# Designing a minibinder for a PqqD family chaperone

The starting design is a 74-residue minibinder set against a lasso peptide biosynthesis PqqD family chaperone from Actinomycetes. All structures and effects on binding here are a prediction model's presumably reasonable guesses, not measurements.

Target sequence: MTIFAVRRGVSMTTDDEGTVLLDEHTGAYWQLNSSGSLVLSILLAGGTPQEATKQLADRYAIDHGRAAHDVTDLVNHLREAGLVTI

Starting binder: MRYRRLSEEVLRKVRERVRELEEEAERRGLPVSAFIFIEADSEEEALRELEREIEEILSSGEGPPILLFGFRLR

Computed backbone of the complex, before any changes:
């Protein structure tokens, strides 16, 4: 079973401008804008990538296929940066 | 745990610049998506690199609106 969660040692703050992640072990600071914050919040709440894709596409009025690609890219970048576990 | 942190002043400037980028992209009707990591020797260098990346994003004019920027001081 894979659970999508913020990795231990990474602190997260979300507000109406987006999400900030601080990797407390490396000092890396990450900023995600409001659209990416929407995707991240859905996944952390247990939603699927498909659910995040639909909400991103609907909220920002973009092509569903493009939104799916961007959700996948975001997840991959977050994982590669060591910010989340899957 | 020992690391060099961006100052609160610089973090506020980064947040402001990212917000301004989003607003400018919206005004131009250009969806913008970028995943950028900046590692620099100083806060001044980090901010200069941020401005370069913003210029490149605005000139490309592609992508939906997900922006992820990462920063680390060496």
């Amino acid at each position: 079973m894979t659970i999508f969660a913020v990795r231990r040692g990474v602190s997260m703050t979300t507000d109406d401008e987006g999400t900030v992640l601080l990797d407390e072990h490396t000092g890396a600071y990450w900023q995600l804008n409001s659209s990416g914050s929407l995707v991240l919040s859905i996944l952390l709440a247990g939603g699927t990538p498909q659910e995040a894709t639909k909400q991103l596409a609907d909220r920002y009025a973009i092509d569903h296929g493009r939104a799916a690609h961007d959700v996948t890219d975001l997840v991959n970048h977050l994982r590669e940066a060591g910010l989340v576990t899957i | 745990m020992r690391y060099r942190r961006l100052s609160e002043e610089v973090l506020r400037k980064v947040r402001e610049r990212v917000r301004e980028l989003e607003e400018e992209a919206e005004r131009r009707g250009l969806p913008v998506s970028a995943f950028i990591f900046i590692e620099a020797d100083s806060e001044e260098e980090a901010l200069r690199e941020l401005e370069r990346e913003i210029e490149e994003i605005l000139s490309s004019g592609e992508g939906p609106p997900i922006l992820l920027f990462g920063f680390r001081l060496r």

The binder's second strand pairs with a target strand: binder L67, F69 and F71 form backbone hydrogen bonds with target N33, Q31 and Y29, respectively. The binder's first helix lies over these same target residues and reaches acidic D15 and E17. Binder F37 and L68 meet target W30, while binder F35 and I66 rest against the helix carrying target D70 and L74.

Each variant mutates the reference, meaning the best binder so far.

## 1. Y3P and P64G

Problem: How do Y3P and P64G compare with the start?

Solution: They come out far ahead in the prediction and enter the reference. Binder P3 still touches target T26 and G27, while G64 gains a backbone hydrogen bond to target D70. Glycine may let the loop settle where proline cannot, though either mutation could be responsible.

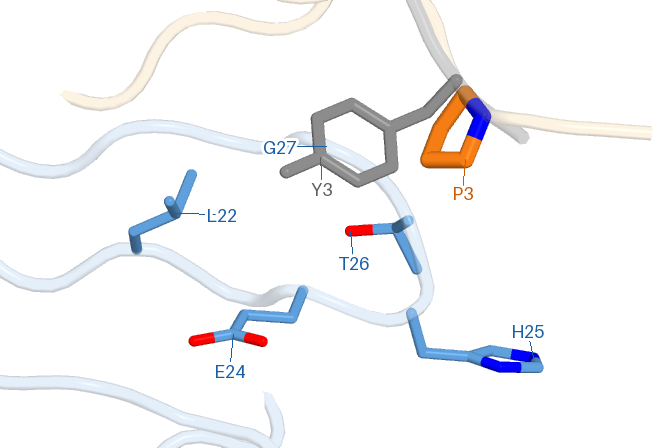
Y3P near target E24, T26 and G27, with the old side chain gray, the new one orange and target residues blue. Dashes in these pictures mark polar contacts in a single prediction; the description keeps to bonds found in a majority of the models.

## 2. R15T and G70V

Problem: What follows from R15T with G70V?

Solution: Predicted binding is greatly reduced. Binder T15 hydrogen-bonds to target Q31. V70 meets target W30, which glycine only grazed, and binder F37 loses that ring. The branched valine may crowd the paired strands.

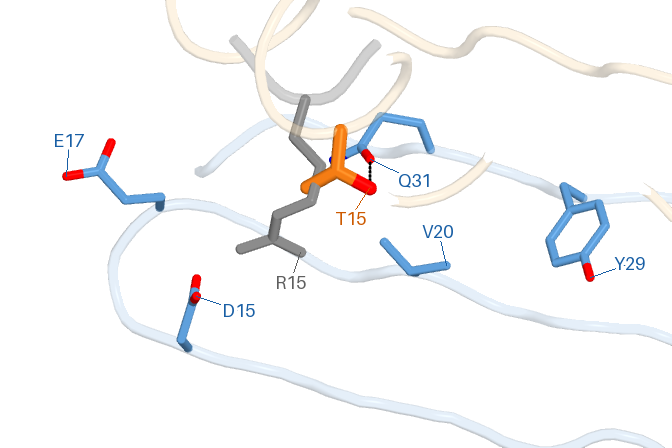
R15T beside target D15, E17 and Q31.

## 3. E22I and F35Q

Problem: How does the binder fare with E22I and F35Q?

Solution: The calculation disfavors it. Binder I22 cannot keep glutamate's hydrogen bond to target N33. Q35 hydrogen-bonds to target H77 but gives up the ring's packing against D73 and L74. Either loss could matter.

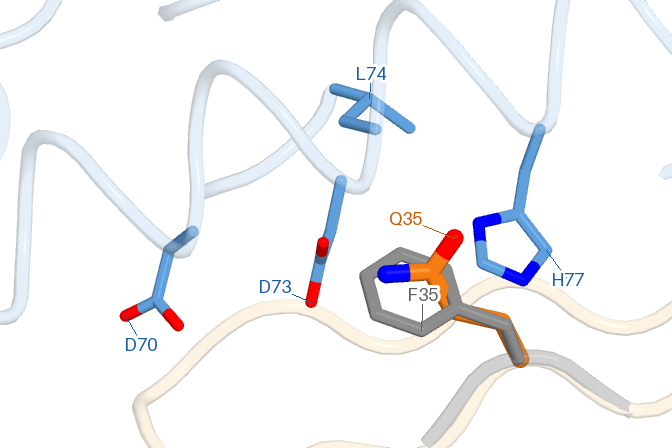
F35Q facing target D73, L74 and H77.

## 4. V18L and G70Y

Problem: What is the effect of V18L and G70Y?

Solution: The variant is predicted to bind much more weakly. Binder L18 stays against target Q31, and Y70 reaches target A28 and W30. Despite the added contacts, a ring in place of glycine may strain the strand pairing.

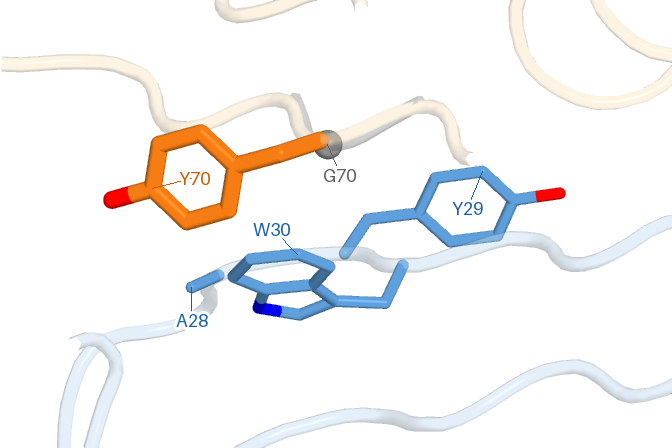
G70Y beside target A28, Y29 and W30.

## 5. G70H and F71Y

Problem: Where do G70H and F71Y leave the design?

Solution: It falls far behind in the prediction. Binder Y71 preserves the contacts with target Y29, whereas H70 presses on target W30 and binder G64 loses its bond to target D70. Bulk at position 70 is again the likelier cause.

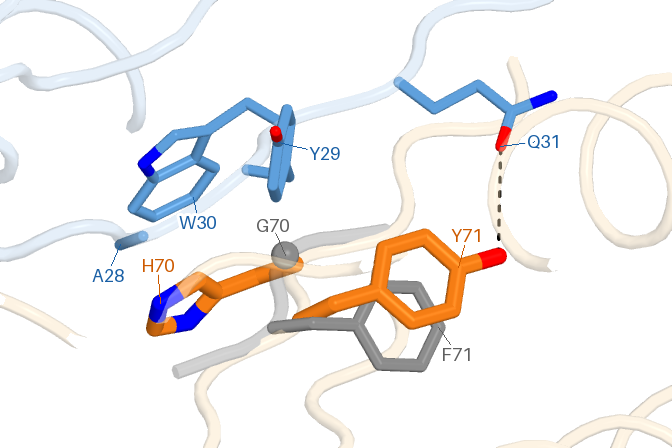
F71Y and G70H along target Y29, W30 and Q31.

## 6. L11F and E22L

Problem: Do L11F and E22L change predicted binding?

Solution: Predicted binding is sharply reduced. Binder F11 rests on target Y29 as leucine did, but L22 has no stable contact. Losing the hydrogen bond to the amide of target N33 is a plausible cost.

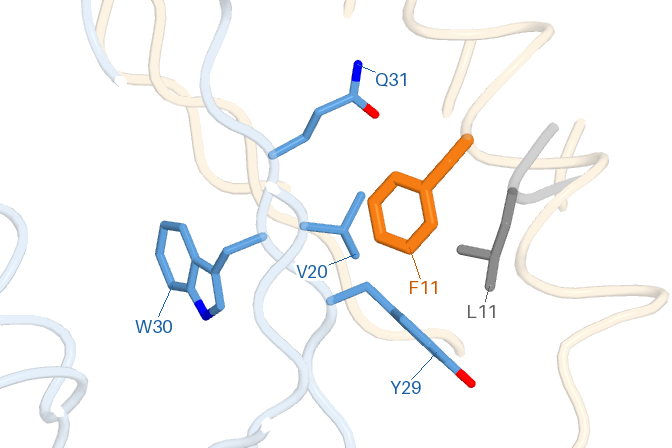
L11F near target V20, Y29 and Q31.

## 7. E22L and R72D

Problem: What happens when E22L accompanies R72D?

Solution: The pair is predicted to be strongly deleterious. Binder D72 still touches target A28, but L22 scarcely reaches target N33, and binder P3 leaves target T26 and G27. Suspicion returns to position 22, though the charge reversal may contribute.

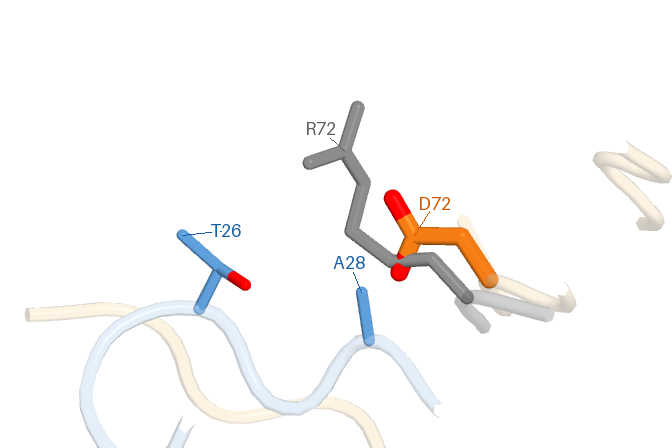
R72D next to target T26 and A28.

## 8. L11K and R15K

Problem: How does the calculation treat L11K with R15K?

Solution: It favors them, and both join the reference. Binder K11 keeps the contact with target Y29, probably through its hydrocarbon stem. R15 touched only target Q31 in the outgoing reference; K15 adds salt bridges to target D15 and E17. Positive charge may suit this acidic neighborhood, but neither lysine is tested alone.

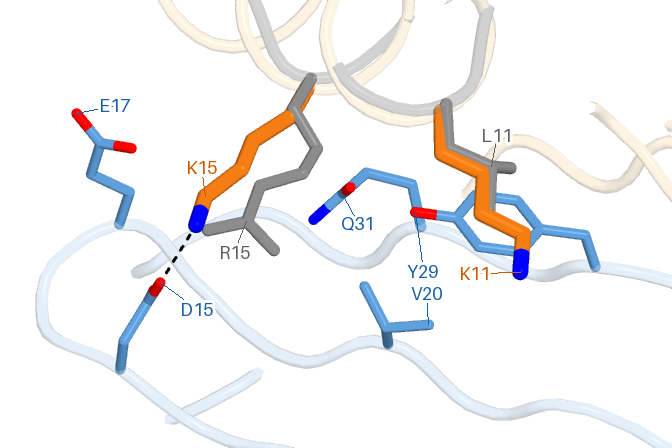
R15K and L11K near target D15, E17, Y29 and Q31.

## 9. K15R and F69I

Problem: What comes of K15R with F69I?

Solution: The binder is predicted to bind more weakly. Its I69 keeps the backbone bond to target Q31, but R15 lacks lysine's salt bridges to target D15 and E17. Arginine's broader tip may fit differently despite carrying the same charge.

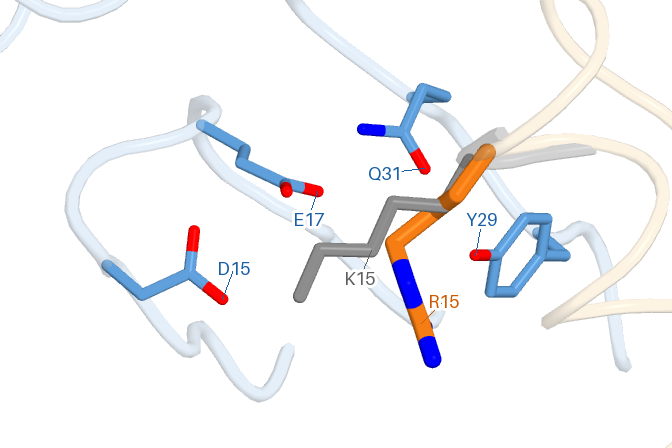
K15R among target D15, E17, Y29 and Q31.

## 10. K15R and L67V

Problem: And if K15R is paired with L67V?

Solution: This variant comes out behind in the prediction. Binder V67 preserves the contacts with target N33, while R15 again forgoes the salt bridges. The repetition implicates arginine without isolating it.

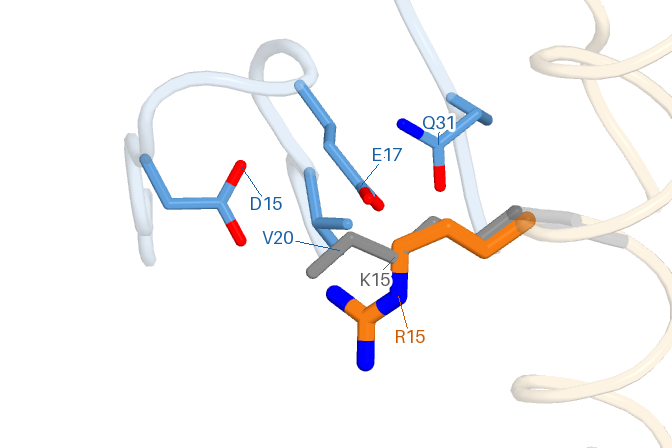
K15R with target D15, E17, V20 and Q31.

## 11. F35H and G64N

Problem: How do F35H and G64N fare together?

Solution: They are heavily disfavored by the calculation. Binder H35 hydrogen-bonds to target H77 but loses target L74. N64 bonds to target D70 through its side chain, replacing glycine's backbone bond. The loop may need glycine's flexibility more than a new polar contact.

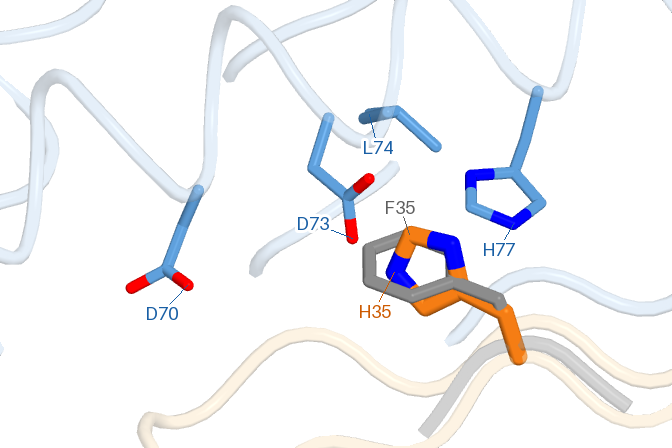
F35H opposite target D73, L74 and H77.

## 12. G64R and G70W

Problem: What is expected from G64R and G70W?

Solution: Predicted binding drops steeply. Binder R64 forms a salt bridge with target D70 and a hydrogen bond with target H69, and W70 lies against target W30. However, binder V14 and K15 both leave target Q31, suggesting that the added bulk shifts the binder.

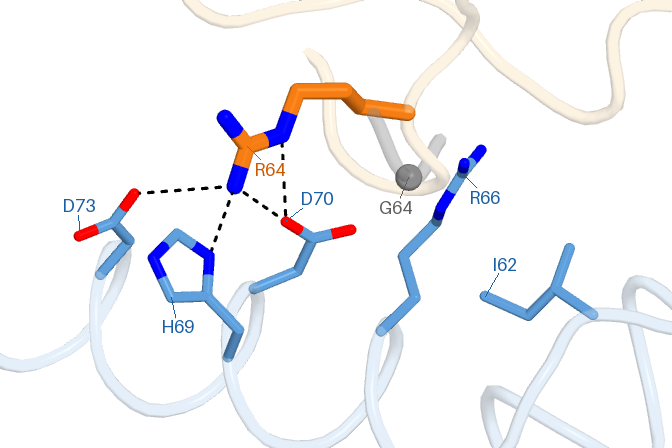
G64R near target R66, H69 and D70.

## 13. P31E and S33K

Problem: Where do P31E and S33K place the variant?

Solution: It is predicted to bind more tightly and becomes the reference. The old residues hardly reached the target. Now binder E31 forms a salt bridge with target R66, and binder K33 with target D70 and D73. Together, these matched charges apparently outweigh the backbone bonds lost at binder G63 and G64.

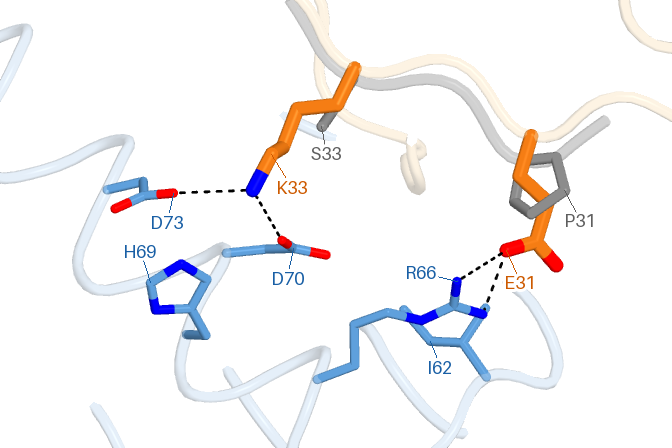
S33K and P31E facing target R66, D70 and D73.

## 14. V14D and L68K

Problem: What do V14D and L68K do?

Solution: They are predicted to be very deleterious. Binder position 14 shifts from target Q31 to Y29. K68 keeps leucine's neighbors, target W30 and L32, and adds H77. Burying a charge there is probably costly, and aspartate may also suit the target's nearby acidic patch poorly.

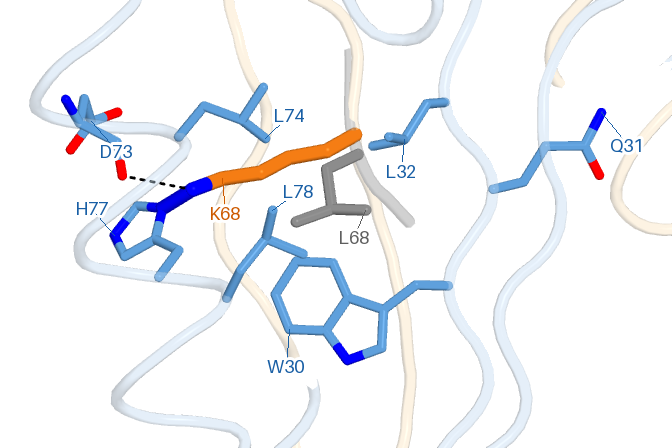
L68K among target W30, L32 and H77.

## 15. I66N and F71Y

Problem: How do I66N and F71Y compare with the reference?

Solution: Predicted binding is essentially unchanged, and neither is kept. Binder N66 trades isoleucine's packing, including that against target L74, for hydrogen bonds to target S35 and the G36 backbone. Y71 adds a hydrogen bond to target Q31. Polar gains may offset the lost packing.

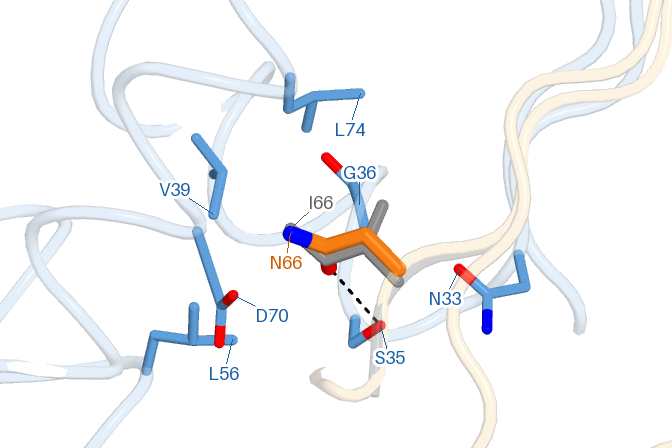
I66N near target S35, G36 and L74.

## 16. V18K and P65M

Problem: What results from V18K with P65M?

Solution: The pair is predicted to be about neutral, so the reference stands. Binder K18 bonds to the backbone of target E17, while binder K15 loses its salt bridge there. M65 keeps the backbone bonds to target N33 and S35 and still touches target Y60. Contacts seem mostly to be redistributed.

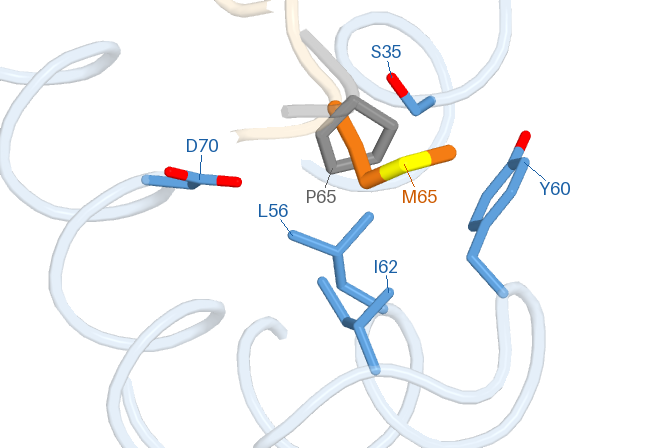
P65M beside target S35, L56, Y60 and I62.

## 17. K11R and F35Y

Problem: Do K11R and F35Y move the prediction?

Solution: The variant comes out roughly level and is not adopted. Binder R11 stays on target Y29, and Y35 on target D73, L74 and H77. Conserving the charge and the ring apparently conserves the fit.

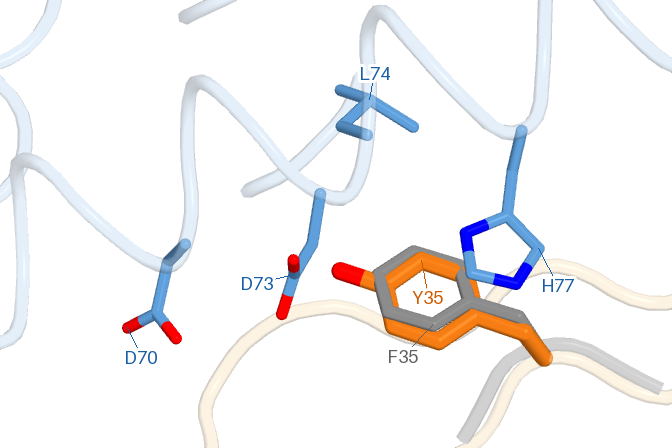
F35Y against target D73, L74 and H77.

## 18. K33F and F37Y

Problem: What is the outcome of K33F and F37Y?

Solution: Much weaker binding is predicted. Binder Y37 remains against target W30. F33 touches target D70 and D73 but cannot form lysine's salt bridges. Covering carboxylates with a nonpolar ring is the likelier penalty.

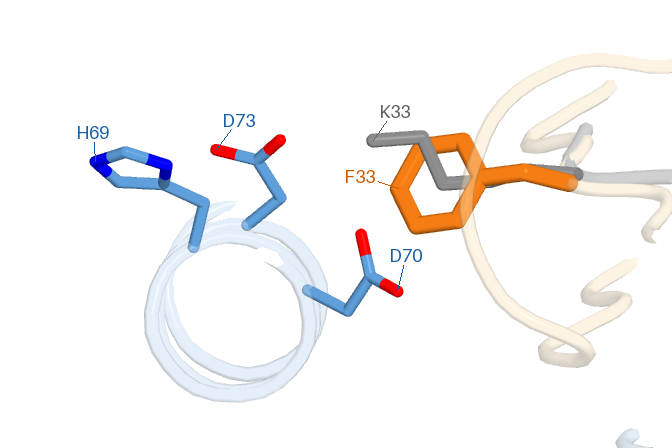
K33F near target H69, D70 and D73.

## 19. K15G and F35A

Problem: How does the design respond to K15G and F35A?

Solution: Predicted binding is about the same, and the reference stays. Binder G15 loses the salt bridges to target D15 and E17, and A35 touches only target H77. The contacts do not explain this tolerance, which cautions against crediting K15 or F35 alone for earlier outcomes.

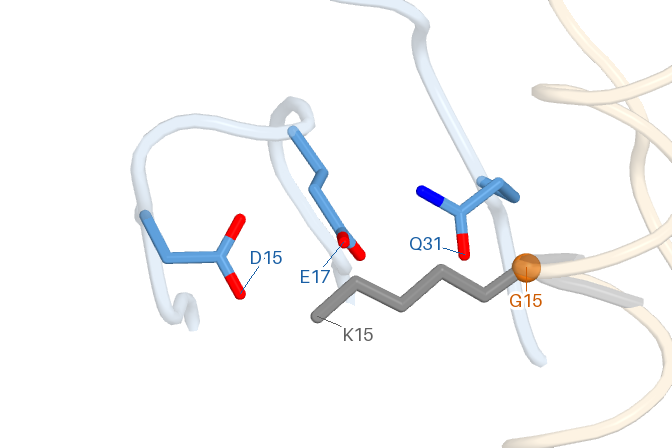
K15G beside target D15, E17 and Q31.

## The final design and what the target wants

The best design is variant 13, which carries Y3P, L11K, R15K, P31E, S33K and P64G. It comes out far ahead of the start in the prediction, with a confidently modelled interface.

Final binder: MRPRRLSEEVKRKVKERVRELEEEAERRGLEVKAFIFIEADSEEEALRELEREIEEILSSGEGGPILLFGFRLR

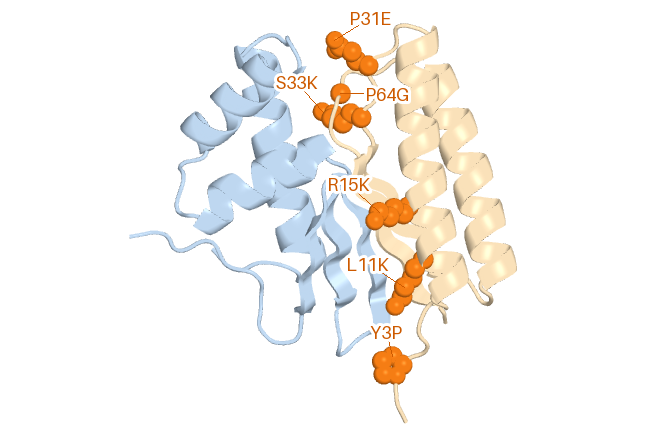
The final complex, with the target pale blue, the binder pale orange and side chains that differ from the start as orange spheres.

Because mutations always come in pairs, preferences at single positions are inferences. The predictions favor a binder strand paired through positions 67, 69 and 71 with target N33, Q31 and Y29, supported by nonpolar binder L68 and F37 against target W30. Around this core, they favor glycine at binder positions 64 and 70, a hydrogen-bonding E22 for target N33, and complementary charges: binder E31 for target R66, and binder K33 for target D70 and D73.

Lysines at binder positions 11 and 15 are favored as a pair, although the K15 salt bridges appear dispensable. Positions 35, 65 and 66 tolerate some change. The predictions argue against enlarging either glycine, making position 22 or 33 hydrophobic, restoring arginine at 15, or placing a charge at 68, even when the change adds contacts.